Substitutions in a nanobody modelled against Bacillus subtilis YdfF

The target is the ArsR-type helix-turn-helix domain of YdfF, an uncharacterized transcriptional regulator from Bacillus subtilis.

Target sequence: MNPNIAKISSLLSDPSRSSILLSLMDGRIHPAGELAYLANIKPQTASFHLNKLLEAKLISVEKHGRHRYYRLADSDAANVIEQLLHIAPKAK

Starting nanobody (VHH) sequence: EVQLLESGGGEVQPGGSLRLSCAASGFTIKRSYMSWYRQAPGKQREWVSTISFAGNTNYAESVKGRFTISRDNAKNTLYLQMSSLRAEDTAVYYCAKASRYLLPGYDDEDEYDYWGQGTLVTVKP

Predicted starting complex, target first:
């Protein structure tokens, strides 16, 4: 059985999820509110996207006290984004 | 506070080898874009090599096949393994850290916010 790359590709096609993933490429942890702000979306929408990315294991979450912080899951997730940045059309 | 400390420089004969180290503190090297630069006497500082968050490596044409950038995540240390050294490799070598991802632009000196003090490599004529 082949790995389901269509599932991963479909997640990456959403502009808001792509924006969130790019924000996480600095390798640091980020709270959901910051990611929502950077992606210019409402907190509830950001939570929905973050849950999708968590389920796909493209990101991970850490708890510090009552707060949840997100980061890219590993170097494989980072490599997917790095390679996409290499081939993606440049914005004008 | 981000700090970078290079070591491992010294004097070597042509064709020789050295391994440079850059001990990092204040951040996790595993998830960082890190580079080596060098500055020969009387020259501008030039990019040598970069390792990305994903572990992808890139090299200046002048050092390809002779230098290898790597990192030890457990020791939080960046390395530059130099072999087949030539007189033109004589320089002060610096490690540098970017604050954000560098694709493209990994060879752009202005994208690096933190620098070590450097370690001198001298290749005898």
């Amino acid at each position: 059985m082949n790995p389901n790359i269509a599932k991963i590709s479909s997640l990456l096609s959403d502009p808001s999820r792509s924006s969130i993933l790019l924000s996480l490429m600095d390798g640091r942890i980020h709270p959901a509110g910051e990611l929502a702000y950077l992606a210019n979306i409402k907190p509830q929408t950001a939570s929905f996207h973050l849950n999708k990315l968590l389920e796909a294991k493209l990101i991970s979450v850490e708890k510090h006290g009552r707060h949840r912080y997100y980061r890219l899951a590993d170097s494989d997730a980072a490599n997917v984004i790095e390679q996409l940045l290499h081939i993606a059309p440049k914005a004008k | 506070e981000v700090q970078l400390l290079e070591s491992g420089g010294g004097e070597v004969q042509p064709g020789g080898s050295l391994r440079l180290s850059c001990a990092a503190s204040g951040f996790t090297i595993k998830r960082s874009y890190m580079s080596w630069y060098r500055q020969a006497p009387g020259k501008q500082r030039e990019w040598v090599s970069t390792i990305s968050f994903a572990g992808n490596t890139n090299y200046a044409e002048s050092v390809k096949g002779r230098f290898t950038i790597s990192r030890d995540n457990a020791k939080n240390t960046l390395y530059l393994q130099m072999s087949s050294l030539r007189a033109e490799d004589t320089a002060v070598y610096y490690c540098a850290k970017a604050s954000r991802y560098l694709l493209p632009g990994y060879d752009d000196e202005d994208e690096y916010d933190y620098w070590g003090q450097g370690t001198l490599v001298t290749v005898k004529p």

Numbering is sequential along each chain and follows no antibody scheme. The target site comprises two stretches, Leu22 to Gly27 and Arg71 to Lys90. In the starting binder, Tyr33, Ser52, Asn56 and the Ala54 backbone hydrogen-bond to target Glu82. Binder Phe53 rests on target Gly27, Leu72 and Ala78, and binder Tyr101 on target Met25 and Leu85.

All structures and effects on binding are a prediction model's estimates, presumably reasonable but not measured. Each variant is built on and compared with the incumbent, the best design so far, and every substitution is in the binder.

(1) Ala54His/Leu103Lys is predicted to bind worse than the starting design. Ala54 in CDR2 originally lies against target Ala78 and Asn79, while Leu103 in CDR3 has no stable contact. Histidine may be too bulky beside this target helix, but the variant cannot be placed reliably, and neither substitution is tested alone.

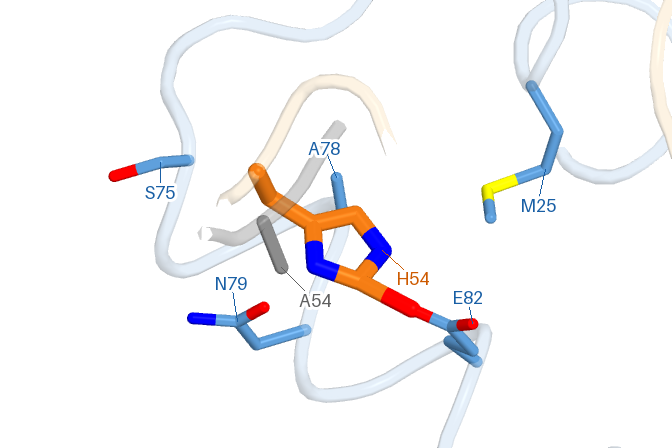
Ala54His (old side chain gray, new orange) is shown with target residues in blue, including Ala78, Asn79 and Glu82. In every panel, a dashed line is a polar contact in that particular model; the text goes by what most predictions agree on, which may be fewer bonds.

(2) Ala54His/Tyr101Val has a negative predicted effect, and its position on the target is uncertain. Valine probably cannot cover target Met25 and Leu85 as the CDR3 tyrosine ring does, although crowding by His54 could equally be responsible.

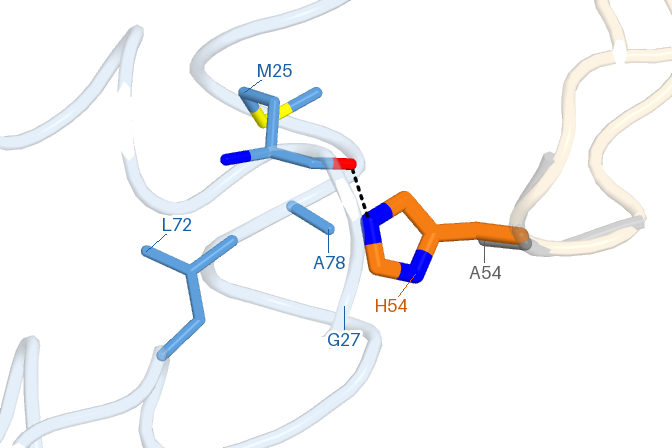
Ala54His is shown with target Met25, Gly27, Leu72 and Ala78, the old binder overlaid on the new pose.

(3) With Arg31Glu/Ala54Asn/Leu103Ala, the modelled interaction gets weaker. Arg31 in CDR1 originally contacts target Gly27 and Arg71 and hydrogen-bonds to the target's Leu72 backbone. Glutamate would relieve the repulsion between the arginines but cannot donate a side-chain hydrogen bond, and asparagine again enlarges position 54. No dependable pose emerges to distinguish these effects.

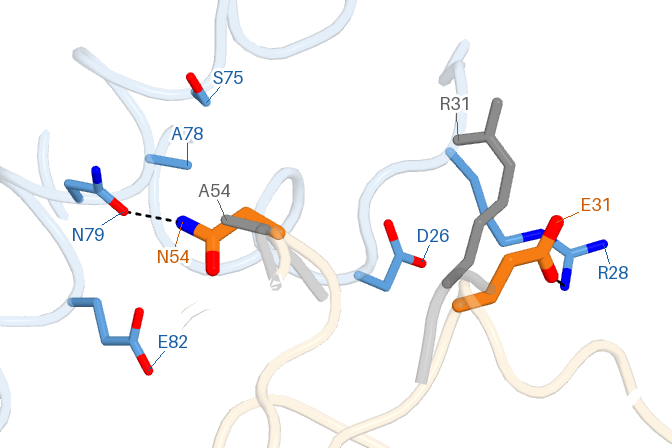
Arg31Glu and Ala54Asn are shown with target residues including Asp26, Arg28 and Glu82, the old binder overlaid on the new pose.

(4) Arg31Trp/Ser99His/Leu103Tyr is inferior by the score. Of the original residues, only Arg31 engages the target substantially, with Ser99 in CDR3 merely grazing target Asp26. Exchanging a flexible hydrogen-bond donor for a rigid ring is therefore a plausible cause, but the new contacts cannot be assigned with confidence.

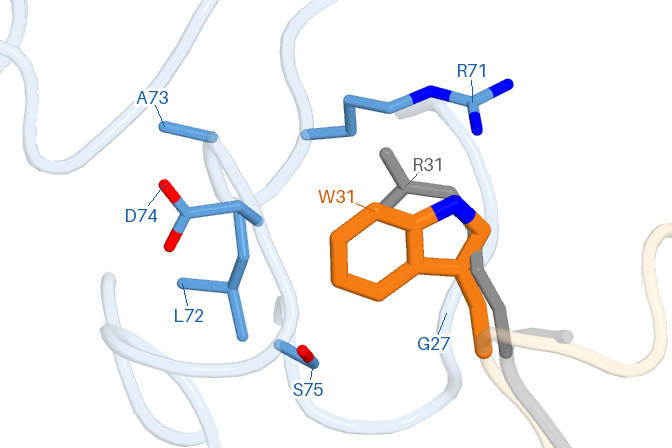
Arg31Trp is shown with target Gly27 and Arg71 through Ser75.

(5) Ser99His alone leaves predicted binding about the same. Histidine brushes target Asp26 and Arg28, and binder Phe53, Pro104 and Tyr106 gain contacts with target Asp74, His86 and Lys90, respectively, without evident benefit. His99 alone is thus unlikely to explain variant 4. The starting design remains the incumbent.

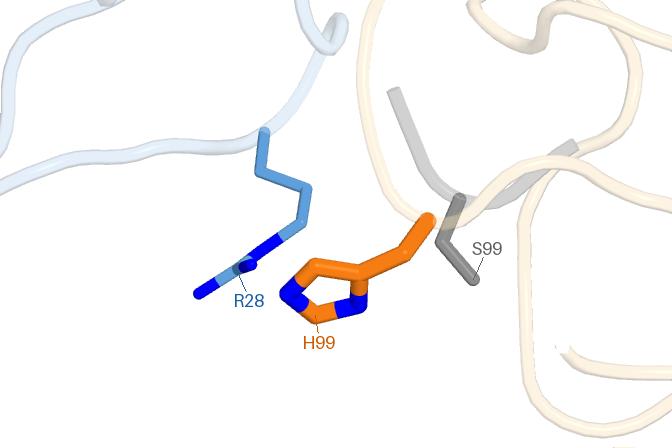
Ser99His is shown with target Arg28.

(6) Ala54Gly/Asp107Tyr is predicted to bind far better and becomes the incumbent. Glycine gives up the contacts with target Ala78 and Asn79 but keeps the backbone hydrogen bond to Glu82. Binder Arg31 gains a hydrogen bond to the target's Ala73 backbone, and binder Phe53 now reaches target Asp74 and Ser75. Removing the methyl group may let CDR2 settle against the helix, consistent with the losses in variants carrying larger residues here. Position 107 in CDR3 has no stable contact before or after, but its contribution cannot be separated.

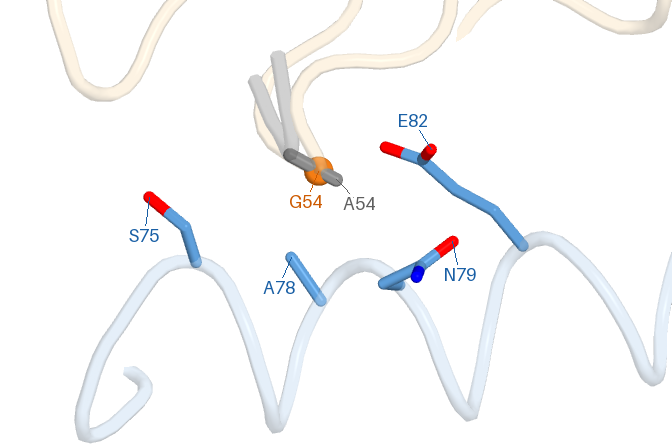
Ala54Gly is shown with target Ser75, Ala78, Asn79 and Glu82.

(7) The predicted effect of Asp110Ser is neutral, and it is not retained. Neither side chain at this CDR3 position engages the target consistently.

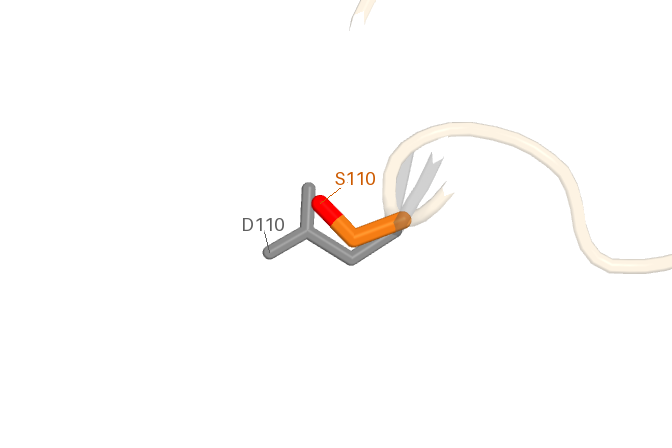
Asp110Ser is shown, with no target residue near enough to draw.

(8) Glu111Tyr is slightly inferior by the score and is set aside. This CDR3 position makes no lasting target contact as either glutamate or tyrosine, so the contacts do not explain the small loss.

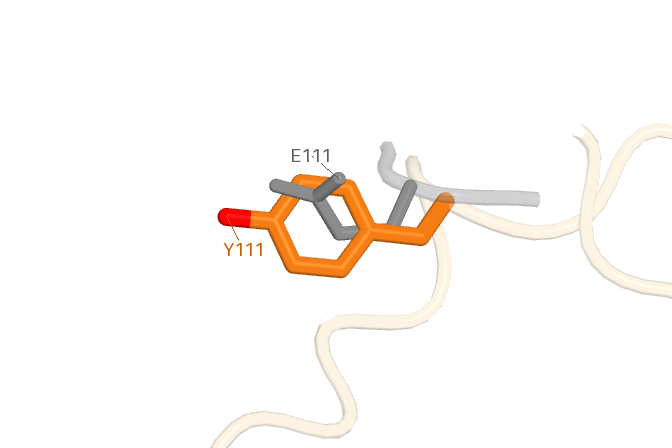
Glu111Tyr is shown, with no target residue within drawing range.

(9) Asp113Ala leaves the modelled interaction essentially unchanged. A marginal CDR3 contact with target Arg28 disappears, while binder Asn56 gains a hydrogen bond to target Gln83. The aspartate appears dispensable despite the opposite charge nearby, and the incumbent stands.

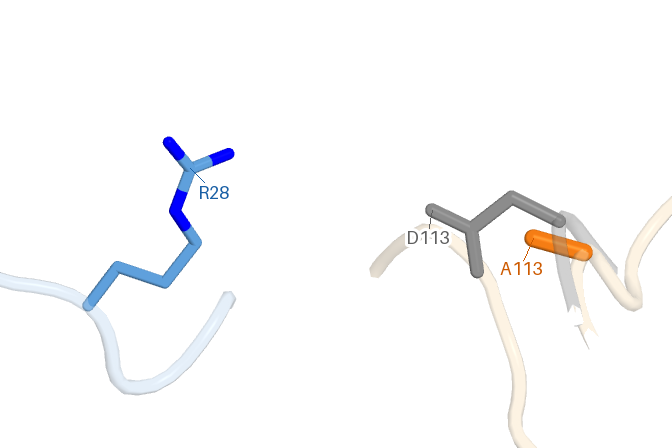
Asp113Ala is shown with target Arg28.

(10) Leu103Val/Tyr106Gln is predicted to bind about as well as the incumbent and is not adopted. In the incumbent's CDR3, Leu103 now rests on target Leu85 and Tyr106 grazes target Lys90, and both contacts are lost. Gains elsewhere may compensate: binder Tyr33 meets target Met25, while the Phe53 backbone and Asn56 hydrogen-bond to target Glu82 and Gln83, respectively.

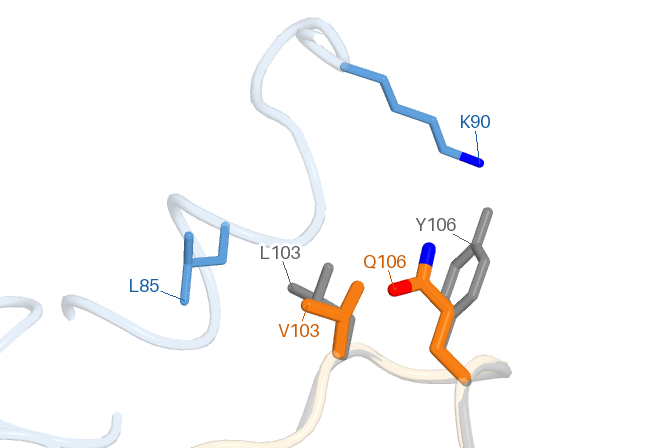
Leu103Val and Tyr106Gln are shown with target Leu85 and Lys90.

(11) For Lys30Asn/Tyr33Ala/Phe53Trp, the predicted effect is negative. In CDR1, Asn30 loses a faint contact with target Ser75, and Ala33 loses both the packing and the hydrogen bond with target Glu82. Trp53 keeps the phenylalanine's packing partners, adds target Met25 and switches its backbone hydrogen bond from Ser75 to Glu82. Binder Asn56 and Arg100 gain contacts with target Gln83 and Asp26, but binder Arg31 loses those with target Gly27 and Ala73. Removing the tyrosine is a plausible cause, though it is not isolated.

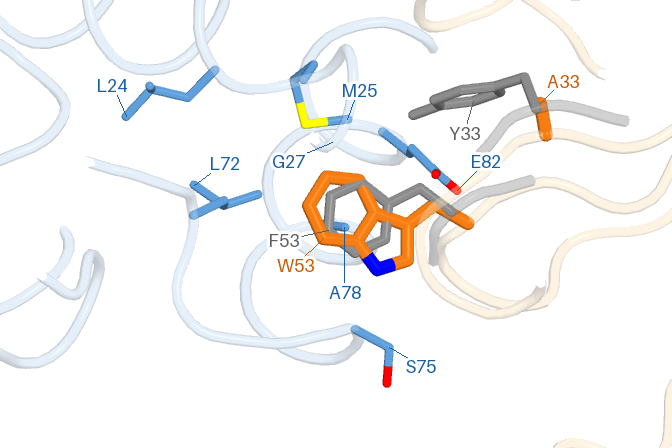
Phe53Trp and Tyr33Ala are shown with target residues including Met25, Leu72, Ala78 and Glu82.

(12) The modelled interaction gets much weaker with Lys30Asn/Lys97Gln, and no reliable pose is found. Lys97, at the base of CDR3, originally lies near target Arg28, so removing its charge might have eased repulsion. It may instead be needed to support the loop, although Asn30, present in both this variant and the previous one, could also contribute.

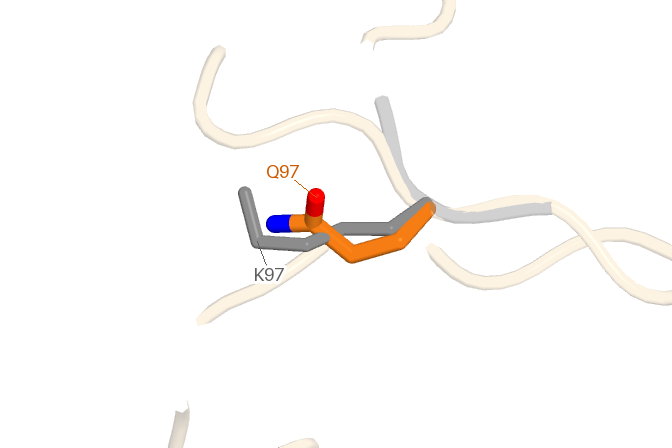
Lys97Gln is shown with the old binder overlaid on the new pose and no target residue near enough to draw.

(13) Lys30Gly is slightly superior by the score and is carried forward. The light contact with target Ser75 disappears and none replaces it. The lysine therefore seems unnecessary, but the contacts do not account for the gain.

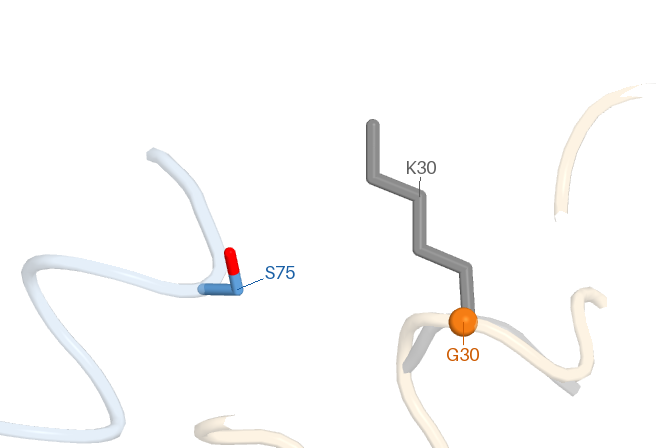
Lys30Gly is shown with target Ser75.

(14) Ser99His/Asp110Ser/Glu111Tyr has a positive predicted effect and becomes the incumbent. His99 only grazes target Asp26, as serine does, and positions 110 and 111 still lack stable contacts. Individually, on earlier incumbents, these substitutions are neutral or slightly unfavorable. A joint effect on CDR3 shape or charge is possible, but the contacts offer no explanation.

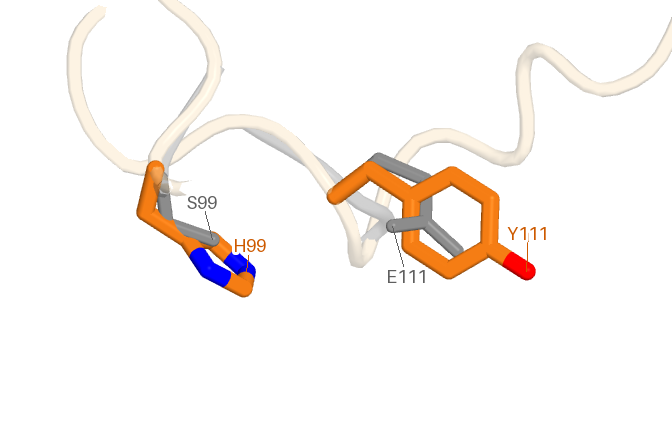
Ser99His and Glu111Tyr are shown, with no target residue close enough to include.

The best design overall is variant 14, which carries Lys30Gly/Ala54Gly/Ser99His/Asp107Tyr/Asp110Ser/Glu111Tyr. It is predicted to bind far better than the starting design, with a confidently modelled interface.

Final sequence: EVQLLESGGGEVQPGGSLRLSCAASGFTIGRSYMSWYRQAPGKQREWVSTISFGGNTNYAESVKGRFTISRDNAKNTLYLQMSSLRAEDTAVYYCAKAHRYLLPGYYDESYYDYWGQGTLVTVKP

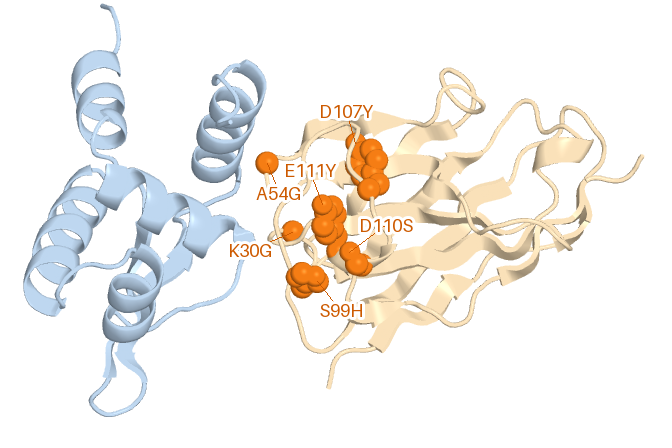
The final complex is shown with the target pale blue, the binder pale orange and side chains that differ from the start as orange spheres.

Against this target, the predictions favor a binder that surrounds target Glu82 with hydrogen-bond donors: Tyr33, Ser52, Asn56 and the backbone at positions 53 and 54. Nonpolar side chains flank this cluster, with Phe53 against target Gly27, Leu72 and Ala78, Tyr101 against target Leu22, Met25 and Leu85, and the more dispensable Leu103 also on Leu85. Position 31 appears to suit a long donor such as arginine, which reaches the target backbone at Leu72 and Ala73 despite the nearby Arg71.

The predictions also favor glycine at binder position 54, introduced together with Tyr107, and slightly favor it at position 30. They disfavor variants that enlarge position 54 or replace Arg31, Tyr33, Lys97 or Tyr101, although each of these cautions rests on combined substitutions.